The binder covers a patch of β-strands and neighbouring loops on the UBC core domain of Protein crossbronx from Drosophila yakuba. It is a nanobody, numbered sequentially along its chain rather than by an antibody scheme. Nothing is measured in the laboratory: all structures and effects are computed predictions.

Target sequence: QQEYKILAEYKMIESEKLSGIYVIPSYVNSLQWFGVFFGRQGLYMESVFRFTILLPDRFPDDKSLPTIIFQQDVIHPHVCPYTHSLDVSHAFPEWRCGEDHLWQLLKYLQAIFSDPLDSIRGIEVDKLKNSEAAELLITNKEEYMARVQKNIKESKD

Starting nanobody: QLQLQESGPGLVKPSETLSLTCTVSGGSVSHDRYNWGWIRQPPGKGLEWIGHINFLEFTFYNPSLENRVTISVDTSKNQFSLKLSSVTAADTAVYYCARNDLLGSNPLDVDYRGQGTLVTVSS

Folding the sequences together gives this model.
Amino acid sequence: QQEYKILAEYKMIESEKLSGIYVIPSYVNSLQWFGVFFGRQGLYMESVFRFTILLPDRFPDDKSLPTIIFQQDVIHPHVCPYTHSLDVSHAFPEWRCGEDHLWQLLKYLQAIFSDPLDSIRGIEVDKLKNSEAAELLITNKEEYMARVQKNIKESKD
Amino acid sequence: QLQLQESGPGLVKPSETLSLTCTVSGGSVSHDRYNWGWIRQPPGKGLEWIGHINFLEFTFYNPSLENRVTISVDTSKNQFSLKLSSVTAADTAVYYCARNDLLGSNPLDVDYRGQGTLVTVSS
């Protein structure tokens, strides 16, 4: 049943031993997970970004993507400024049942925060969730970093 | 089926607080898939996004209004509300409560909205 498959997803995350990302399913709703991302390098070093994962109704046998939503403002080209949702569709165009797993999604989250400029290579700016952030990252890195530092300071409160 | 209904005073004096409530029926304000918010249309102008609140009760506000806006939710009454402080004549508009899909990129691209209520700011 679905509950056992969700538990299997959780066990896979534990066995991958992802450093700096910690998640736990909600006690009352196993399709809602709580997580925290600790930035350990790059522009987001020392960040403590909390997020929620919303799993689609038939997960993991659902072709809809899981949704990651940050619990605060986080400037990033792949993070929607109006919803806090993380766009994973460039790495996961569809959810391949039996092949794609949450640990891969979390590893992708780590990768795009470790090198945000690399995360936008080959993607048209108007296809990004936050094209303003992408343009700022490319053309005015000092202002981008100032906004990131504001996000980091908020995350530690 | 989902329905959104605005309520509140239609006339507000300058410098006072505009206060509106949206009552939701046929759905839940605590549903984790949606944002609940407010948009407005001043006379002769386009739609303007005011803000919205998500299921975690995090609020998102239009930067041009954020100093004056408070959006809150009352899950026990299945309602959400808008308070806009220090109003002027420029705040005269038709105000709509609305629901957005959580994955949407454009806050004006709502999937449901109320009938709208005209609020006039006048002495």

In the starting model, binder D32 and F55 rest on target L54 in the strands, while binder L102 and L103 meet target I69 and T67. In the adjoining loop, target Y82 is contacted by the binder's W49, H52, F60 and P107. Each mutant is built on and compared with the current lead, the best design so far, which is initially the starting nanobody.

The first mutant is L56Q+G104S. L56 in CDR2 only grazes target T52 and Q71, as G104 in CDR3 does target C80 and T83. In a word, predicted binding is better, and both substitutions are carried forward. Q56 hydrogen-bonds to target T52 and binder R33 gains a hydrogen bond to target T67, while S104 stays marginal. An amide plausibly suits the threonine hydroxyl better than leucine does, although neither substitution is tested alone.

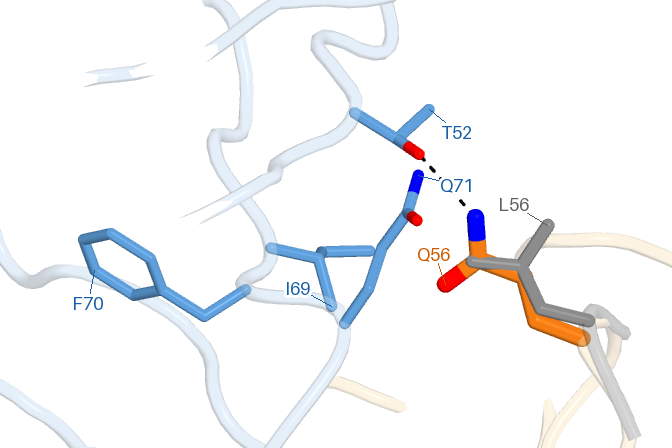
L56Q beside target T52 and Q71, with the old side chain gray, the new one orange and target residues blue. Each close-up shows one of several predicted models, with close polar atoms joined by dashes; a bond that most other predictions lack is treated as absent in the text.

F58I+F60S replaces two CDR2 rings: F58 lies against target Q72 and H84, and F60 against target Y82, T83 and H84. Relative to the current lead, predicted binding persists about unchanged, and the mutant is not adopted. I58 contacts target Q71, and S60 hydrogen-bonds to the backbone of target Y82. Binder D32 gains a hydrogen bond to target Q32, while binder R33 loses its bond to T67. These gains and losses may cancel.

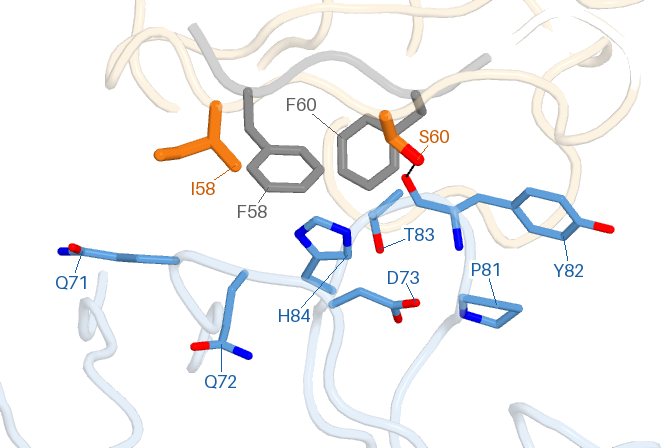
F58I+F60S with target Q71, Q72, Y82, T83 and H84.

L102Y+L103N alters CDR3, where L102 sits on target I69 and the backbones of L102 and L103 hydrogen-bond to target T83 and K129, respectively. If this pair is applied, binding is expected to go down sharply. The nanobody can no longer be placed reliably, so no new contacts can be assigned. Tyrosine may crowd I69, or asparagine may remove useful nonpolar surface.

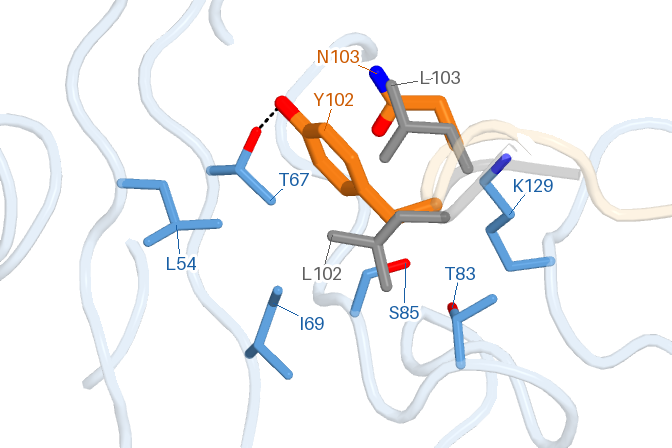
L102Y+L103N with target T67, I69, T83 and K129.

N35Y changes a CDR1 residue that only brushes target T83. The substitution appears to leave predicted affinity far lower, and no dependable binding geometry emerges. A likely explanation is that the space beside the target loop accepts a small amide but not an aromatic ring, although an effect on the nanobody's own loops is also possible.

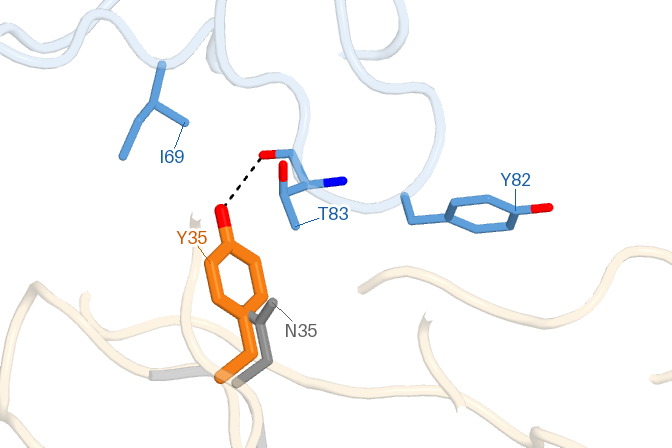
N35Y near target I69, Y82 and T83.

P107E replaces the CDR3 proline that lies against target Y82. On evaluation, this mutant is predicted to bind much more weakly than the current lead, and its position on the target is uncertain. Proline rings pack well against aromatic faces and restrict backbone motion. A flexible, charged glutamate probably gives up both advantages.

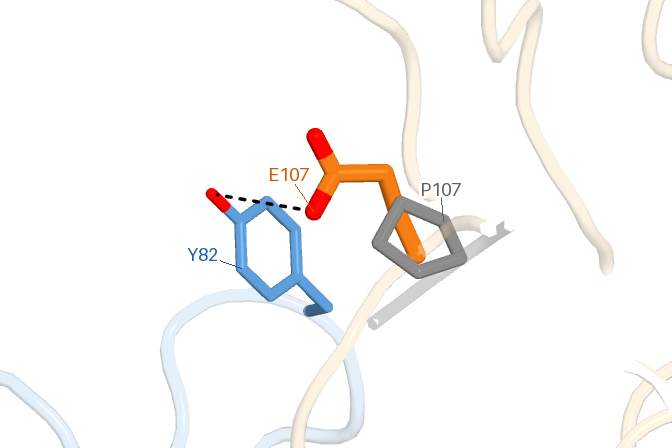
P107E beside target Y82.

Q56N+L103D shortens the side chain that hydrogen-bonds to target T52 and puts a charge on the residue whose backbone bonds to target K129. The predicted outcome, in a word, is worse. N56 only skims target T52 and Q71, D103 only skims target T67 and K129, and binder R33 loses its bond to T67. Asparagine may be too short to reach, and aspartate may shed water without gaining a salt bridge. Either could account for the decline.

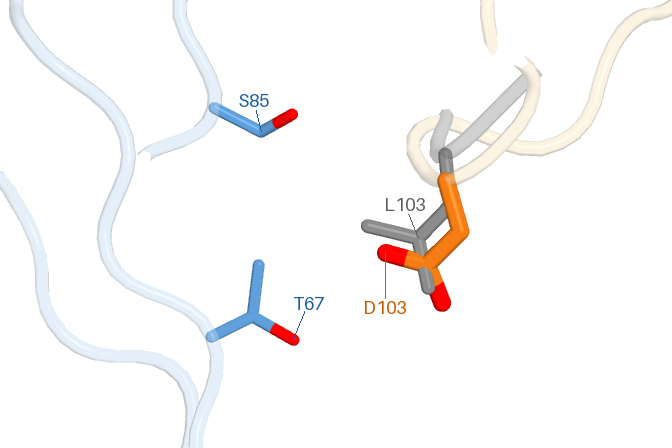
L103D with target T67 and S85.

N35F+F60V changes both the residue at the edge of target T83 and the ring spanning target Y82, T83 and H84. Against the current lead, modelled binding deteriorates severely, and the complex has no trustworthy arrangement. The resemblance to N35Y suggests that a ring at position 35 is the problem, though valine at 60 may contribute.

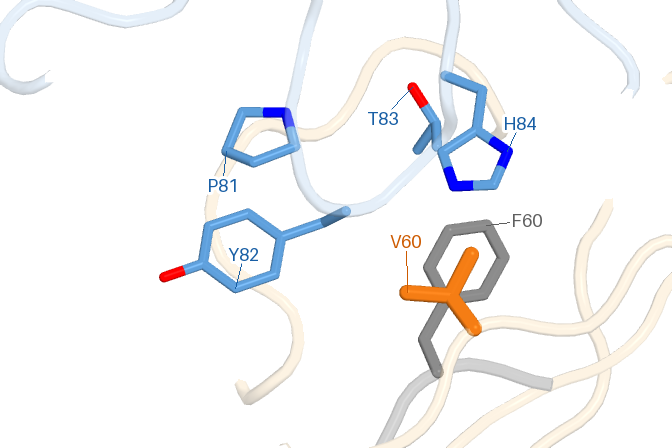
F60V with target P81, Y82, T83 and H84.

H52L replaces the CDR2 histidine that hydrogen-bonds to the backbone of target Y82. With this substitution applied, predicted binding falls steeply, and the nanobody finds no well-defined placement. Leucine's side chain cannot form hydrogen bonds, so it probably leaves a polar backbone group on the target loop without a partner.

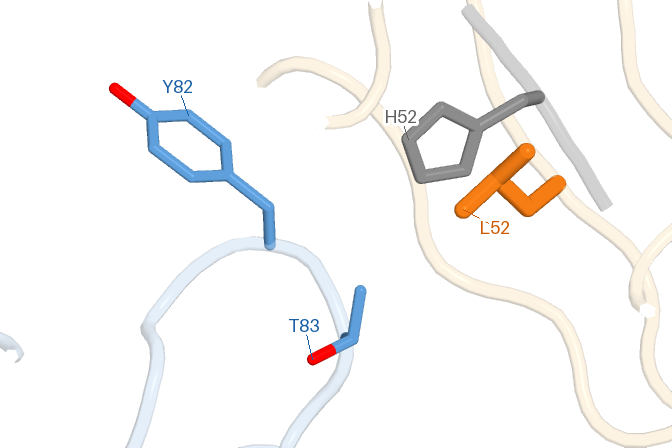
H52L beside target Y82 and T83.

F60Y+S105T adds a hydroxyl to the ring covering target Y82, T83 and H84, and a methyl to a CDR3 serine lightly touching target C80, Y82 and K129. The pair would seem to leave computed affinity much lower. The model is too uncertain to supply new contacts. One or both positions may have little spare room, but their effects cannot be separated.

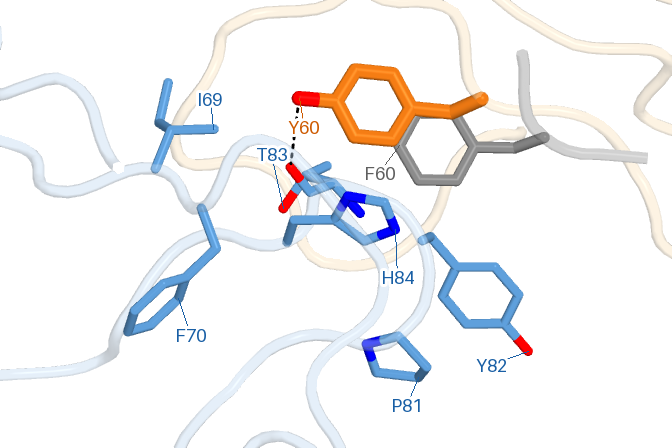
F60Y with target I69, F70, Y82, T83 and H84.

H31S+R33K is made in CDR1 of the current lead, still L56Q+G104S. H31 has no consistent target contact, whereas R33 rests on target L54 and hydrogen-bonds to target T67. This mutant is predicted to bind more strongly and becomes the current lead. K33 forms a salt bridge with target D57, S31 remains without a steady partner, and binder L103 loses its backbone bond to target K129. The new charge pair may outweigh the lost contacts, although a contribution from H31S cannot be excluded.

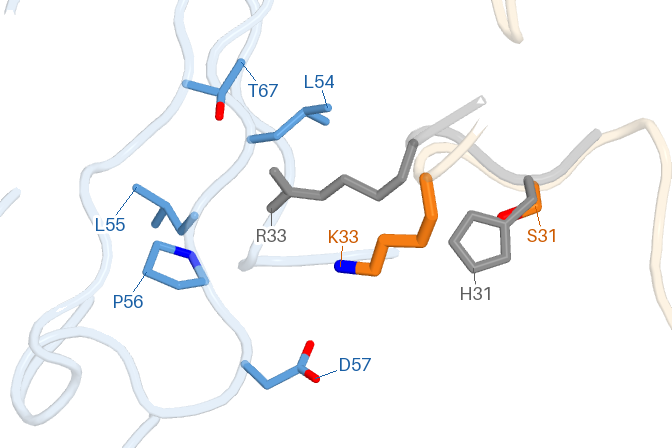
H31S+R33K with target L54, D57 and T67.

F60K+S105P returns to the ring on target Y82, T83 and H84 and the serine bordering target C80, Y82 and K129. In short, predicted binding is far worse, with no reliable bound structure. Lysine puts a charge into an aromatic contact, and proline could distort CDR3, so either might be responsible.

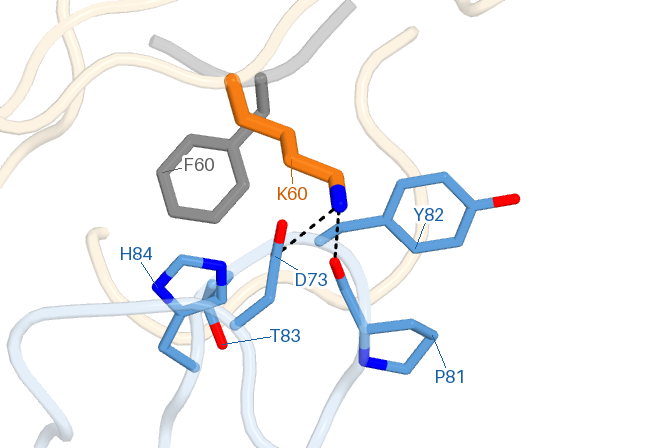
F60K with target D73, P81, Y82 and H84.

K33Y+H52F replaces the lysine paired with target D57 and the histidine bonded to the backbone of target Y82. Relative to the current lead, predicted binding deteriorates greatly, and the binding mode is unresolved. Tyrosine cannot make the salt bridge, nor phenylalanine the hydrogen bond. Given H52L, loss of the histidine may be sufficient explanation.

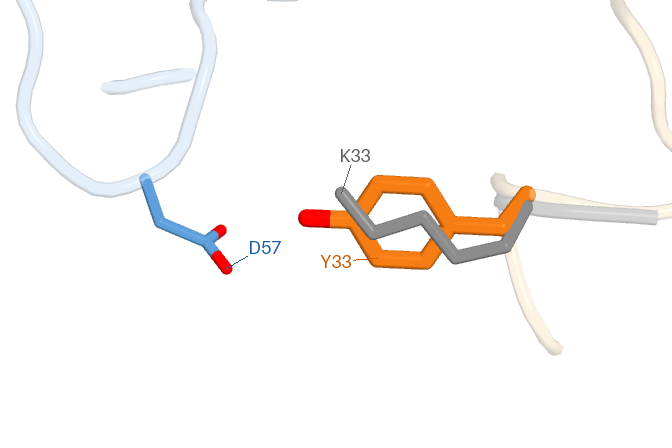
K33Y near target D57, with the mutant laid onto the earlier design's pose.

F60K+S105T again exchanges the ring covering target Y82, T83 and H84, along with the serine that grazes target C80, Y82 and K129. If these substitutions are applied, binding is predicted to drop sharply. K60 lies against target D73 and Y82, forms a salt bridge with D73 and hydrogen-bonds to the backbone of target P81. T105 contacts target C80 and K129, and binder Q56 settles against target T52. These apparently favorable contacts do not explain the result.

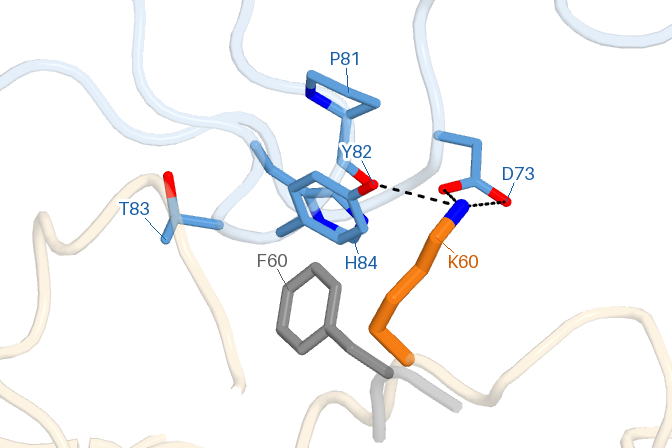
F60K among target D73, P81, Y82, T83 and H84.

F58V shrinks a CDR2 side chain that, in the current lead, leans on target H84. It appears to leave predicted affinity higher, and the substitution is kept. V58 makes only glancing contact with target Q71 and H84, while binder Q56 gains packing against target T52. Removing the ring may let CDR2 sit closer to the strands. However, the same Q56 contact appears in F60K+S105T, so it is no guarantee of improvement.

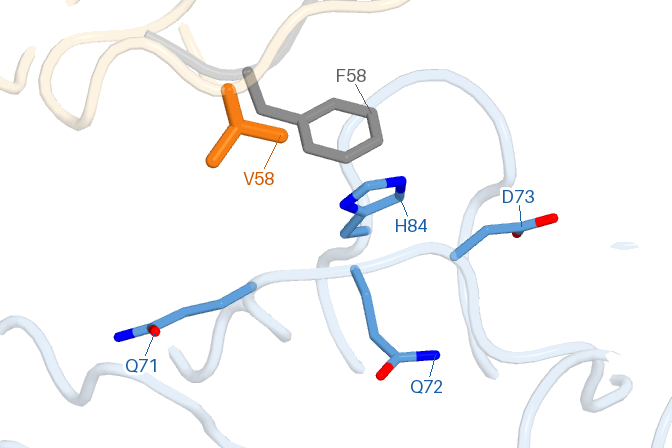
F58V with target Q71, Q72, D73 and H84.

F55E replaces the CDR2 ring resting on target L54. When evaluated, the mutant is predicted to bind far more weakly than the current lead, and it cannot be positioned with confidence. The likely cause is the exchange of a hydrophobic contact for a carboxylate, which is costly to bury against leucine.

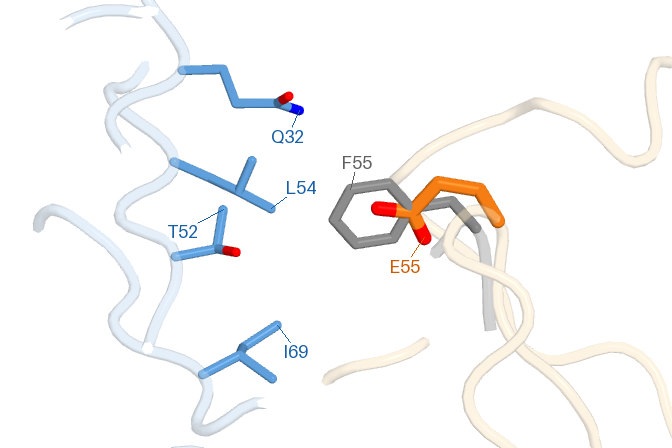
F55E near target Q32, T52, L54 and I69, with the mutant laid onto the earlier design's pose.

The best design in the series is H31S+R33K+L56Q+F58V+G104S. Its predicted binding is far better than that of the starting nanobody, and its interface is modelled with moderate confidence.

Final nanobody: QLQLQESGPGLVKPSETLSLTCTVSGGSVSSDKYNWGWIRQPPGKGLEWIGHINFQEVTFYNPSLENRVTISVDTSKNQFSLKLSSVTAADTAVYYCARNDLLSSNPLDVDYRGQGTLVTVSS

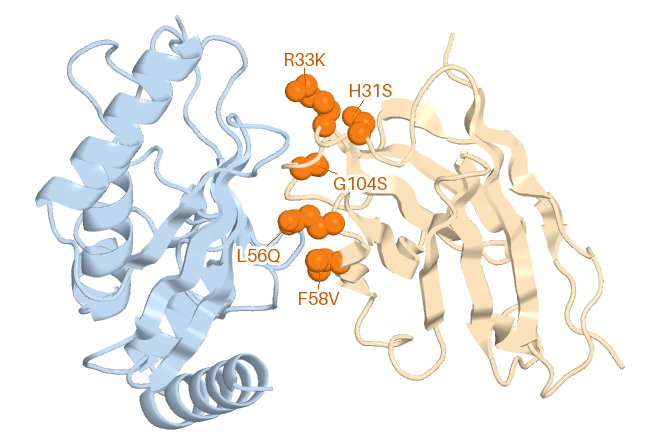
The whole final complex, with the target pale blue, the binder pale orange and side chains that differ from the start as orange spheres.

The predictions favor a binder that surrounds target Y82 and covers the adjacent strands with nonpolar side chains. Around Y82, this means packing from binder W49, F60 and P107 and a hydrogen bond from binder H52 to the target backbone. On the strands, it means binder F55 on target L54, L102 on target I69 and L103 on target T67. Single substitutions give the clearest support to histidine at 52, a hydrophobic residue at 55 and proline at 107. W49 is untested, and F60 is never changed alone, though serine is tolerated there alongside F58I.

Around this core, the predictions prefer valine to phenylalanine at binder position 58. They also lean toward glutamine at 56, which reaches target T52, and lysine at 33. Both arrive with a second substitution, and the lysine's salt bridge to target D57 is not among the final model's main contacts. They disfavor aromatic bulk at 35, nonpolar replacements at 52, glutamate at 55 or 107, and the tested combinations that replace L103 or alter 60 and 105 together.